# Meeting an Arginine: Designing a Binder for Magnesium-Dependent Phosphatase-1

What should a binder offer an arginine that stands at the centre of the site it must cover? Arginine is long and positively charged, so it can pair with an acid, and its carbon-rich stretch can also lie against a greasy side chain. That is the puzzle posed by magnesium-dependent phosphatase-1 from Neocallimastigaceae. The chain used may be one domain of the protein.

Target sequence: MALEFEGFKYLPKVVVFDLDYTLWPLYVDCLSGPPFRLVNHVVTDRSGDRVKFYKDVPLIIHSLKRNGIKVGIASRTGAISWAEQIIQLIPLPLIQEDEVPKSEIYSKTLKDIVDVVEIYPTSKIRHIKQIAKRLNINLNEILFFDDETRNIRDLKSIGVTSIFVDDGMSIKVLHEGLREFNKNMNNYYS

The starting binder is a small helical protein of 63 residues.

Starting binder sequence: EYYTEEEFLEMLDEMTDEELKEFVKENYPDFYEKNKGLPPYSLIGKFIEYWQNNPEARRLRKR

A model of the two together, with the target as the first chain:
């Protein structure tokens, strides 16, 4: 069942995620590299090491999209090409609901679903400003999740609601972010 | 003396999109001409990847 956000007065225009240790429990630049292959709906690198999302990630991202919230990726990885290849290959399993054929569950990749991708090894401020520019939105309309405290500090300093993720994305962490976003928007409009 | 990767990335990070475009055009004209049709949000990632993979590109001296 898709998540519902009716209890939140304000919703972000975009939710932006880091990749490594936010959406999946690994560093892309520590993999063995290409060729990346899809084996039984799981991405593997040259050595057979697997790339899998944290459990709640597909549900979170599909639910955001169904509720009209855009999704962005912001990654500082130096393995730019590898990260781009992986997001183009990794399935984002559809929410299993009545009338979803089994053959379609794995038909969409992360790249197919997200609205904007920024992957390059600069400060995260550059990624977020570029996303805001591309989507024509204000920085305070962004909800951001990342596993590195420096990125959280930097983005908070420019008015982005930013949530530290210590054990990967989960429904609990998403709700924490939406609550913080609402707190910030209540203050902004007061 | 040449930039380390860390120094180079810090320098790029301080540039605006326009400054980056002009920096690439001035110092890497062949790359710029092949990629000048890219949106600004695609240029930086493609340029960094190019720089990482081309030893000649890393031979830009510090000023």
């Amino acid at each position: 069942m898709a998540l519902e956000f009716e209890g939140f007065k304000y919703l972000p225009k975009v939710v932006v995620f880091d990749l490594d240790y936010t959406l999946w429990p690994l560093y892309v630049d520590c993999l063995s590299g290409p060729p990346f292959r899809l084996v039984n709906h799981v991405v593997t690198d040259r050595s057979g090491d697997r790339v899998k999302f944290y459990k709640d990630v597909p549900l979170i991202i599909h639910s955001l999209k169904r509720n009209g919230i855009k999704v962005g990726i912001a990654s500082r990885t130096g393995a730019i090409s590898w990260a781009e290849q992986i997001i183009q290959l990794i399935p984002l399993p559809l929410i299993q609901e009545d009338e979803v054929p089994k053959s379609e569950i794995y038909s969409k990749t992360l790249k197919d679903i997200v609205d904007v991708v920024e992957i390059y090894p600069t400060s995260k401020i550059r990624h977020i400003k570029q996303i805001a520019k591309r989507l024509n939105i204000n920085l305070n309309e962004i909800l951001f999740f990342d596993d590195e405290t420096r990125n959280i500090r930097d983005l908070k300093s420019i008015g982005v609601t930013s949530i530290f993720v210590d054990d990967g994305m989960s429904i609990k962490v998403l709700h924490e972010g939406l609550r913080e976003f609402n707190k910030n928007m209540n203050n902004y409009y007061s | 003396e040449y930039y380390t990767e860390e120094e180079f990335l810090e320098m790029l990070d301080e540039m605006t999109d326009e400054e980056l475009k002009e920096f690439v055009k001035e110092n890497y004209p062949d790359f710029y001409e092949k990629n000048k049709g890219l949106p600004p949000y695609s240029l930086i990632g493609k340029f960094i990847e190019y720089w990482q993979n081309n030893p000649e590109a890393r031979r830009l001296r510090k000023r």

Every structure here is modelled, and every verdict on binding is a prediction resting on a computed judgement of the interface.

The arginine is the target's R126, on a helix that also carries Q130 and R134. Beside it runs a loop, Y120 to S123, and beyond that lie G78, I80 and S81. In the starting model, binder D17 forms a salt bridge with R126 and K133, while binder I44 rests against Y120 and R126. Binder D13 hydrogen-bonds to S123, and E49 to the backbone of S81. Binder L9 and I48 cover P121.

Each variant below changes the incumbent, the best design so far. When its edits come together, their effects cannot be separated.

## 1. Positions 40, 41, 44 and 49

What happens when four residues of binder helix 4 change at once: P to A at position 40, Y to E at 41, I to F at 44 and E to D at 49?

Result: predicted affinity is much lower, and the incumbent stays.

In the incumbent, Y41 lies against the target's Q130 and R134, I44 against Y120 and R126, and E49 holds the backbone of S81. P40 only grazes Q130. The model settles on no reliable placement for the new side chains, so the contacts cannot say which edit does the harm. One possible factor is that glutamate at 41 gives up an aromatic surface.

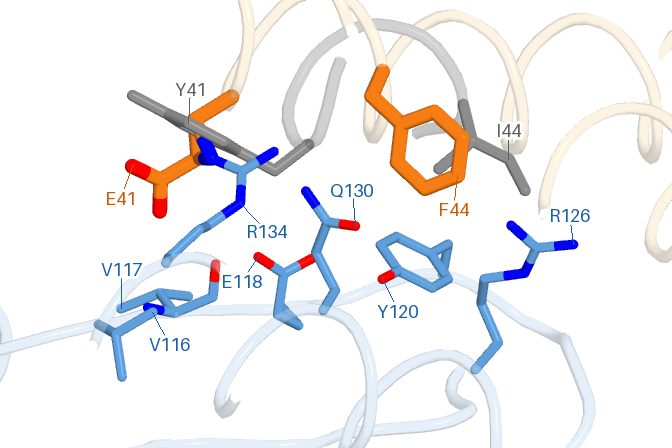
Close-up of I44F and Y41E near target residues Y120, R126, Q130 and R134, with the old side chain in gray, the new one in orange and the target in blue. Only one of the repeated predictions is pictured each time, with dashes for its possible hydrogen bonds; the text goes by what most predictions agree on, which may be fewer bonds.

## 2. Positions 12 and 13

Can binder helix 1 take L to R at position 12 together with D to A at position 13?

Result: much lower predicted affinity; the incumbent is kept.

L12 lies close to the target's R126. D13 touches T122 and S123, bonding to both the backbone of S123 and the residue itself. No dependable pose emerges for the variant. The likely trouble is electrostatic and polar: R12 brings positive charge towards an arginine, while A13 has no side-chain group for hydrogen bonding.

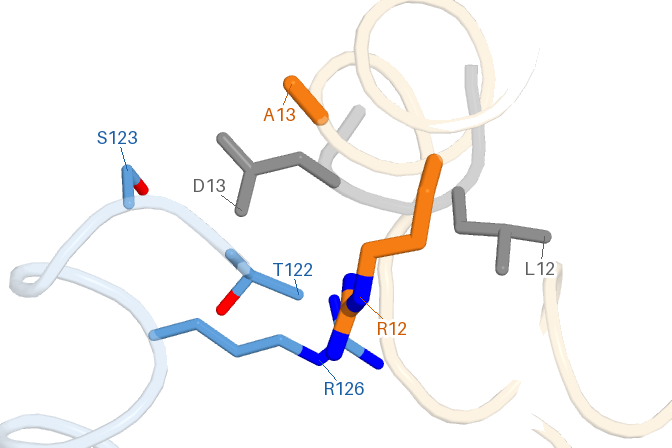
Close-up of D13A and L12R, laid onto the earlier design's pose, near target residues T122, S123 and R126.

## 3. Positions 13 and 44

Suppose the changes are gentler: D to N at position 13, which keeps the size and polarity, and I to M at position 44, which stays hydrophobic. Is that close enough?

Result: predicted affinity is lower, though the drop is not among the large ones. The incumbent remains.

Binder D13 serves the target's T122 and S123, and I44 covers Y120 and R126. Neither replacement is placed with confidence. Losing the negative charge at 13 may matter near R126, but M44 could equally be responsible.

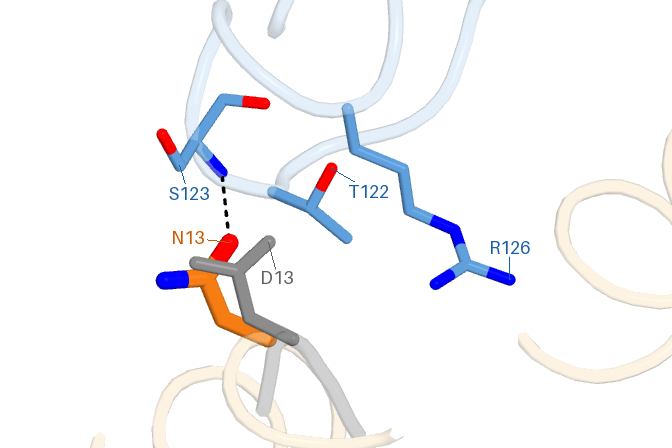
Close-up of D13N near target residues T122, S123 and R126.

## 4. Positions 49 and 52

How much does one carbon matter? Here E becomes D at position 49, while Q becomes Y at position 52, one helical turn further along.

Result: the variant falls far below the incumbent in predicted affinity and is dropped.

E49 reaches the backbone of the target's S81 with its side chain and also lies against that residue. Q52 sits lightly beside G78, I80 and P121. The new contacts are unresolved. Aspartate is shorter than glutamate, so a weakened reach to S81 is plausible; the bulk of Y52 is a second suspect.

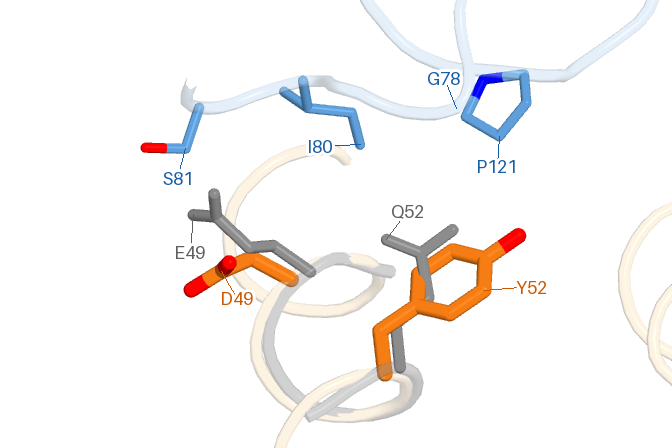
Close-up of E49D and Q52Y, laid onto the earlier design's pose, near target residues G78, I80, S81 and P121.

## 5. Positions 17 and 20

If an acid pairs with the target's arginine, will a longer acid do as well? The edits on binder helix 2 are D to E at position 17 and L to R at position 20.

Result: no gain here, but a large fall in predicted affinity. The incumbent holds.

D17 forms the salt bridge with the target's R126 and K133, and L20 lies near R126. E17 keeps the charge, yet its placement is uncertain, as is that of R20. A second arginine close to R126 probably adds repulsion, so the longer acid cannot be blamed alone.

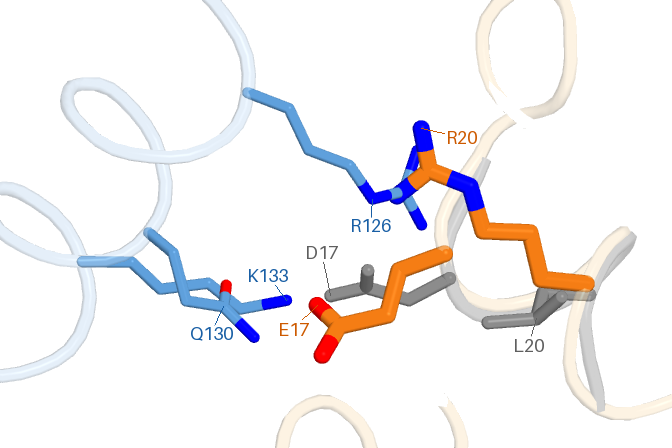
Close-up of D17E and L20R, laid onto the earlier design's pose, near target residues R126, Q130 and K133.

## 6. Positions 8, 11, 52 and 63

What if most edits lie away from the target? F becomes L at position 8, M becomes L at 11, Q becomes R at 52 and R becomes K at 63.

Result: predicted affinity is lower, and the incumbent carries on.

Only Q52 starts near the target, lightly touching G78, I80 and P121. The other three have no lasting target contact. Since R52 has no trustworthy pose, the contacts do not explain the fall. Replacing a neutral side chain with a larger, charged one is a possible cause, not a proven one.

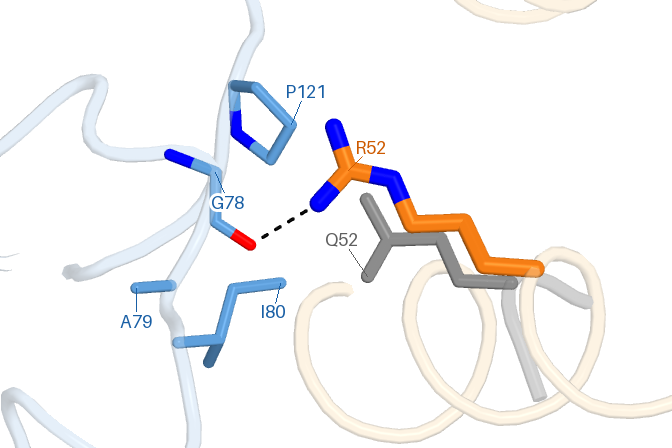
Close-up of Q52R near target residues G78, A79, I80 and P121.

## 7. Positions 9, 15, 16 and 44

Can the binder's hydrophobic residues be reshuffled while an acid is added? The edits are L to I at position 9, M to L at 15, T to E at 16 and I to A at 44.

Result: predicted affinity is much lower. The incumbent is unchanged.

In the incumbent, L9 covers the target's P121, the backbone of M15 hydrogen-bonds to R126, T16 sits near R126, and I44 rests on Y120 and R126. The variant's contacts are not resolved. Alanine at 44 is much smaller than isoleucine, so lost hydrophobic cover is a reasonable suspicion. The added acid at 16 does not rescue the combination.

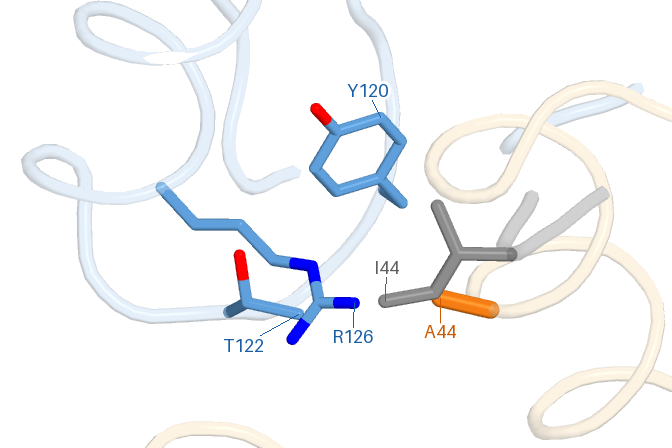
Close-up of I44A near target residues Y120, T122 and R126.

## 8. Positions 40 and 45

What can the start of binder helix 4 gain from P to F at position 40 and G to A at position 45?

Result: predicted affinity is higher, and this variant becomes the incumbent, carrying both F40 and A45 forward.

P40 only brushes the target's Q130, whereas F40 lies firmly against it. A45 keeps the light contacts that G45 had with I80, I119 and Y120. The hydrogen bond from D13 to S123 itself disappears, though the one to its backbone remains. The larger surface of phenylalanine may contribute to the gain, but the two edits are not tested apart.

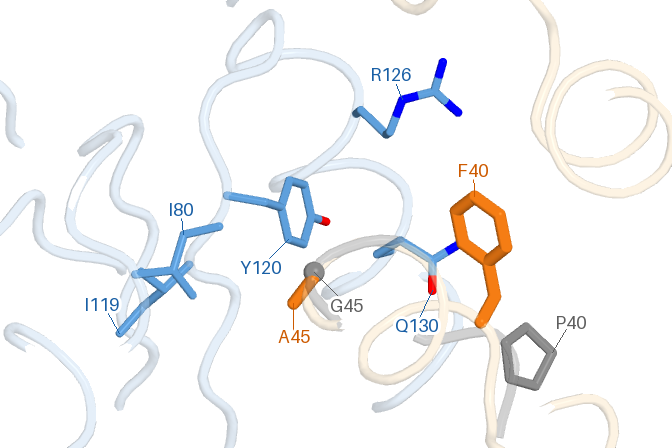
Close-up of G45A and P40F near target residues I80, I119, Y120, R126 and Q130.

## 9. Positions 41 and 45

Is there room for more polarity on helix 4? This variant takes Y to H at position 41 and A to K at position 45.

Result: a much lower predicted affinity, so the incumbent stays.

Y41 now lies against the target's R134, and A45 sits lightly beside I80, I119 and Y120. Neither new side chain is reliably placed. K45 is long and charged where the neighbours are largely hydrophobic, which makes it a plausible culprit. H41 remains an open question.

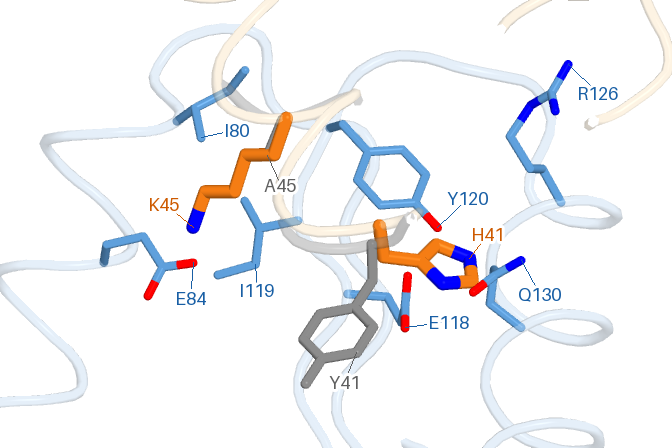
Close-up of Y41H and A45K, laid onto the earlier design's pose, near target residues I80, I119, Y120, Q130 and others.

## 10. Positions 9, 27, 41 and 61

What does histidine do at position 41 when A45 is left alone? Y becomes H there, alongside L to I at 9, N to H at 27 and R to P at 61.

Result: predicted affinity is higher. All four edits join the incumbent.

H41 keeps the contact with the target's R134 and adds one with E118. I9 still covers P121, while positions 27 and 61 touch nothing on the target before or after. Histidine is polar and aromatic, which may suit this mixed patch. The gain belongs to the set, but it shows that H41 can be tolerated.

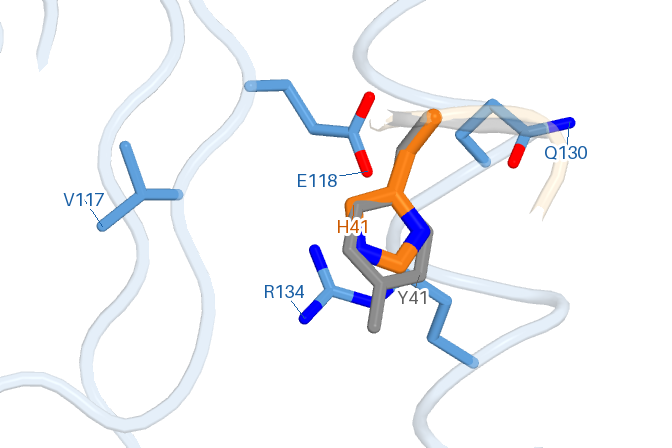
Close-up of Y41H near target residues V117, E118, Q130 and R134.

## 11. Positions 40 and 49

Does a still larger aromatic help? F becomes W at position 40, and E becomes D at position 49.

Result: predicted affinity drops a long way, and the incumbent is retained.

W40 touches the target's Q130 more lightly than F40 does. D49 loses the hydrogen bond to the backbone of S81, keeping only slight contact with S81 and I80; its shorter side chain offers a likely reason. Elsewhere, H41 trades E118 for Q130, and D17 loses a hydrogen bond to Q130.

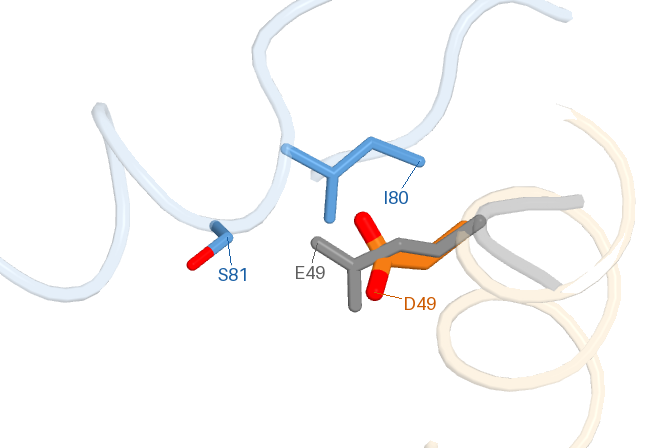
Close-up of E49D near target residues I80 and S81.

## 12. Positions 9 and 44

If more hydrophobic surface is useful, should I to F at position 44 help, with I returned to L at position 9?

Result: much lower predicted affinity; the incumbent does not move.

Yet F44 keeps the target's Y120 and R126 and adds T122, and L9 still covers P121. The recorded loss is D17's hydrogen bond to Q130. Extra contact is therefore not the same as a better predicted interface. The larger phenylalanine may disturb its surroundings, though the contacts do not prove it.

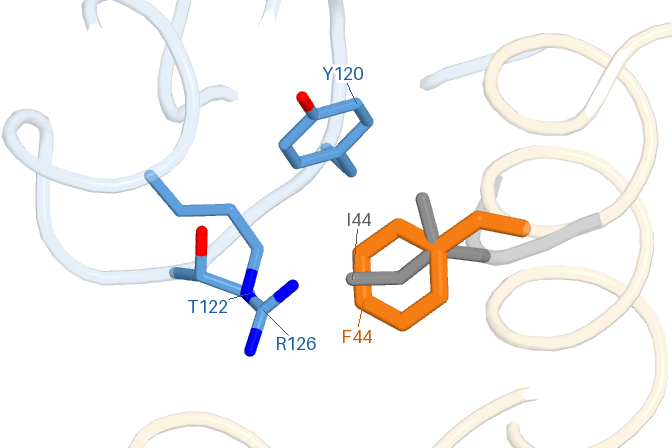
Close-up of I44F near target residues Y120, T122 and R126.

## 13. Positions 37 and 43

Can residues that never touch the target matter? G becomes D at position 37, in a binder loop, and L becomes F at position 43, on helix 4.

Result: predicted affinity is higher, and both edits enter the incumbent.

Neither position has a steady target contact before or after the change. The interface contacts therefore give no explanation, and the two edits cannot be ranked against each other.

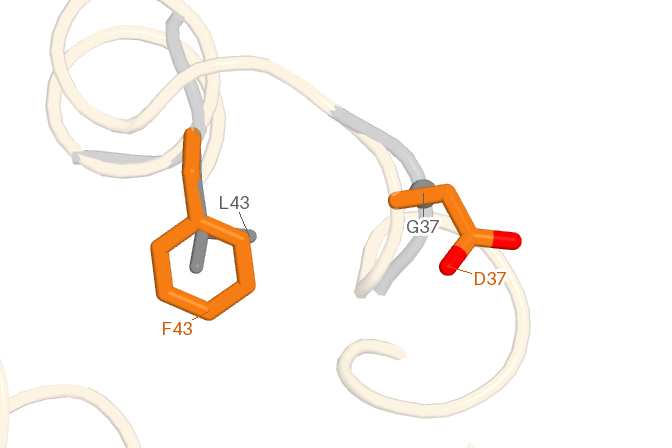
Close-up of G37D and L43F, with no target residue near enough to be drawn.

## 14. Positions 13 and 49

What if two acids give way at once, with D to L at position 13 and E to G at position 49?

Result: predicted affinity is far lower. The incumbent survives.

D13 touches the target's T122 and S123 and bonds to the backbone of S123; E49 does the same kind of work at S81. The replacements have no settled pose, but neither leucine nor glycine has a side chain able to make such hydrogen bonds. That is a probable reason for the fall.

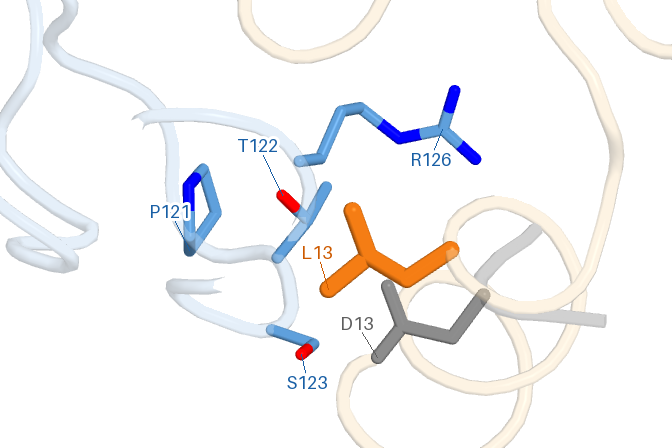
Close-up of D13L, laid onto the earlier design's pose, near target residues P121, T122, S123 and R126.

## 15. Positions 17, 40, 41 and 49

Can the polar contacts be rebuilt with different chemistry? The edits are D to Y at position 17, F to W at 40, H to N at 41 and E to R at 49.

Result: the change brings a steep fall in predicted affinity, leaving the incumbent in place.

The starting contacts are D17's salt bridge with the target's R126, F40 against Q130, H41 against E118 and R134, and E49 at S81. None of the four new residues is confidently positioned. Y17 lacks the acid's negative charge, so losing the salt bridge is a likely contributor, one among four changes.

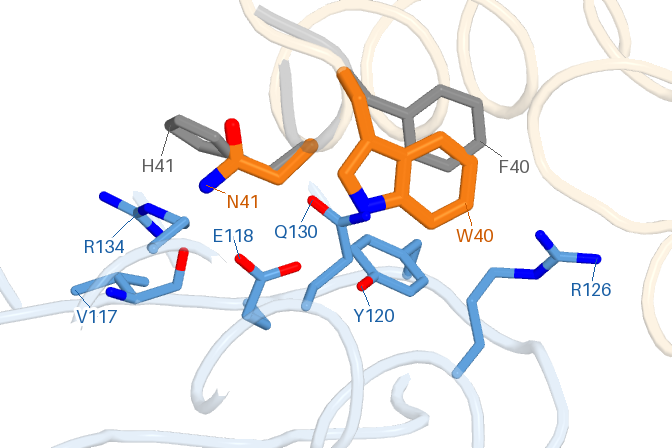
Close-up of H41N and F40W, laid onto the earlier design's pose, near target residues E118, Y120, R126, Q130 and R134.

## 16. Positions 13 and 52

Does D to N at position 13 fare differently beside Q to G at position 52?

Result: predicted affinity is much lower, and the incumbent stays.

This time the pose is clear. N13 keeps its contacts with the target's T122 and S123, including the hydrogen bond to the backbone of S123. G52, however, loses Q52's hydrogen bond to the backbone of G78, as expected without a side chain. E49 gains contact with I80, but that does not offset the fall. The lost bond is a likely factor; the lost charge at 13 may be another.

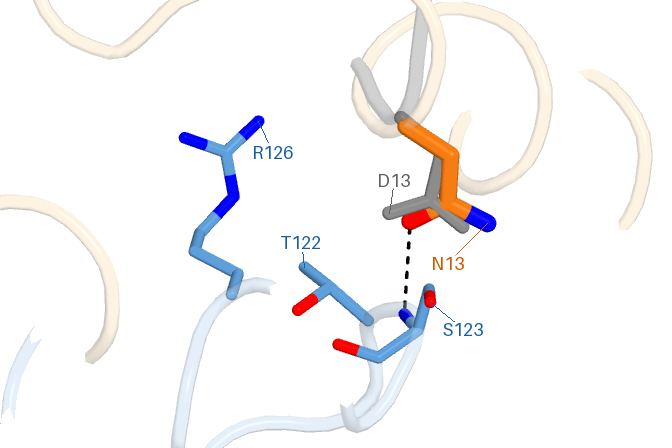
Close-up of D13N near target residues T122, S123 and R126.

## 17. Positions 13, 15, 49 and 52

Could aromatic bulk replace polar contacts? D becomes N at position 13, M becomes Y at 15, E becomes F at 49 and Q becomes W at 52.

Result: far lower predicted affinity, with no change of incumbent.

E49 and Q52 use their side chains to bond to the backbones of the target's S81 and G78. M15 uses its own backbone to reach R126. The new arrangement is unresolved, but F49 cannot replace glutamate's hydrogen bond, a plausible part of the loss.

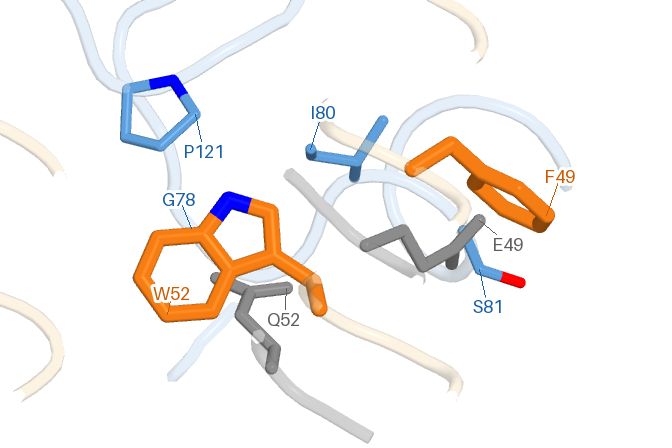
Close-up of E49F and Q52W near target residues G78, I80, S81 and P121.

## 18. Positions 44 and 49

What happens if charge and grease trade places, with I to R at position 44 and E to L at position 49?

Result: predicted affinity is much lower, and the incumbent is kept.

I44 lies on the target's Y120 and R126, and E49 bonds to the backbone of S81. Neither replacement has a reliable pose. R44 probably meets repulsion from R126, while L49 lacks the polar group needed at S81.

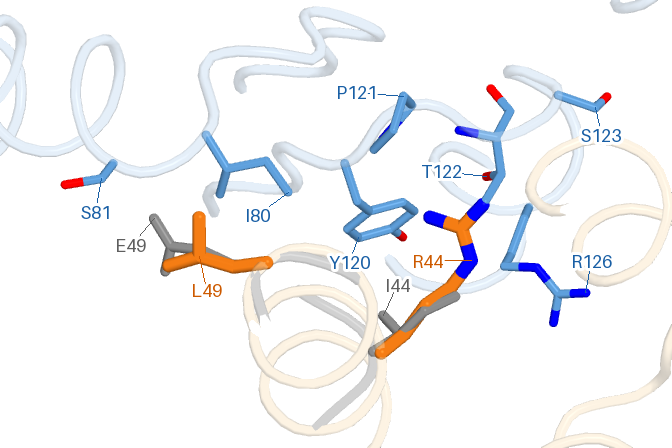
Close-up of E49L and I44R, laid onto the earlier design's pose, near target residues I80, S81, Y120, S123 and R126.

## The design that remains

The best design is the one reached in variant 13. Its predicted affinity is far higher than that of the starting binder.

Final binder sequence: EYYTEEEFIEMLDEMTDEELKEFVKEHYPDFYEKNKDLPFHSFIAKFIEYWQNNPEARRLPKR

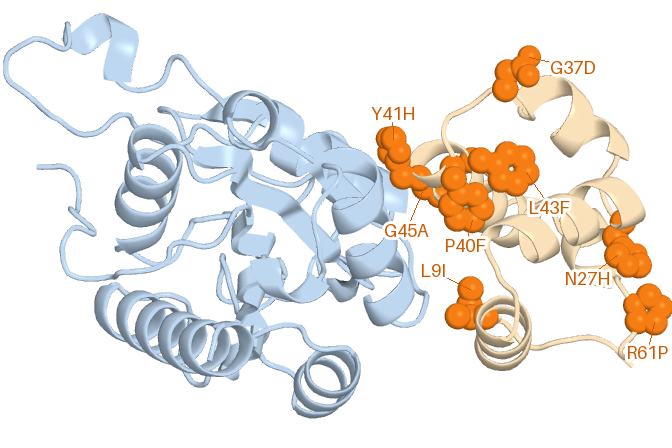
The whole final complex, with the target in pale blue, the binder in pale orange and the side chains that differ from the start as orange spheres.

## What this target wants from a binder

Around the target's R126, the predictions favor an acid at binder position 17 and a medium-sized hydrophobic residue at 44. Aspartate and isoleucine are the best choices seen; every variant that alters either one scores lower, always with other edits present. Added positive charge near R126 looks risky.

At the target's loop, they favor D13 for T122 and S123. Asparagine can keep the contacts, yet no variant carrying it improves. I9 and I48 cover P121; leucine also serves at 9 in the starting design.

At the far edge, they favor E49 for the backbone of S81 and Q52 for that of G78. Shortening, removing or replacing E49 never helps in these combinations, and neither does changing Q52.

Along the target's helix, F40 suits Q130 better than the tryptophan variants suggest, and H41 suits E118 and R134. A small residue at 45 is the safer choice beside I80, I119 and Y120. Finally, leave room for edits away from the interface: D37 and F43 arrive with a predicted gain that contacts alone do not explain.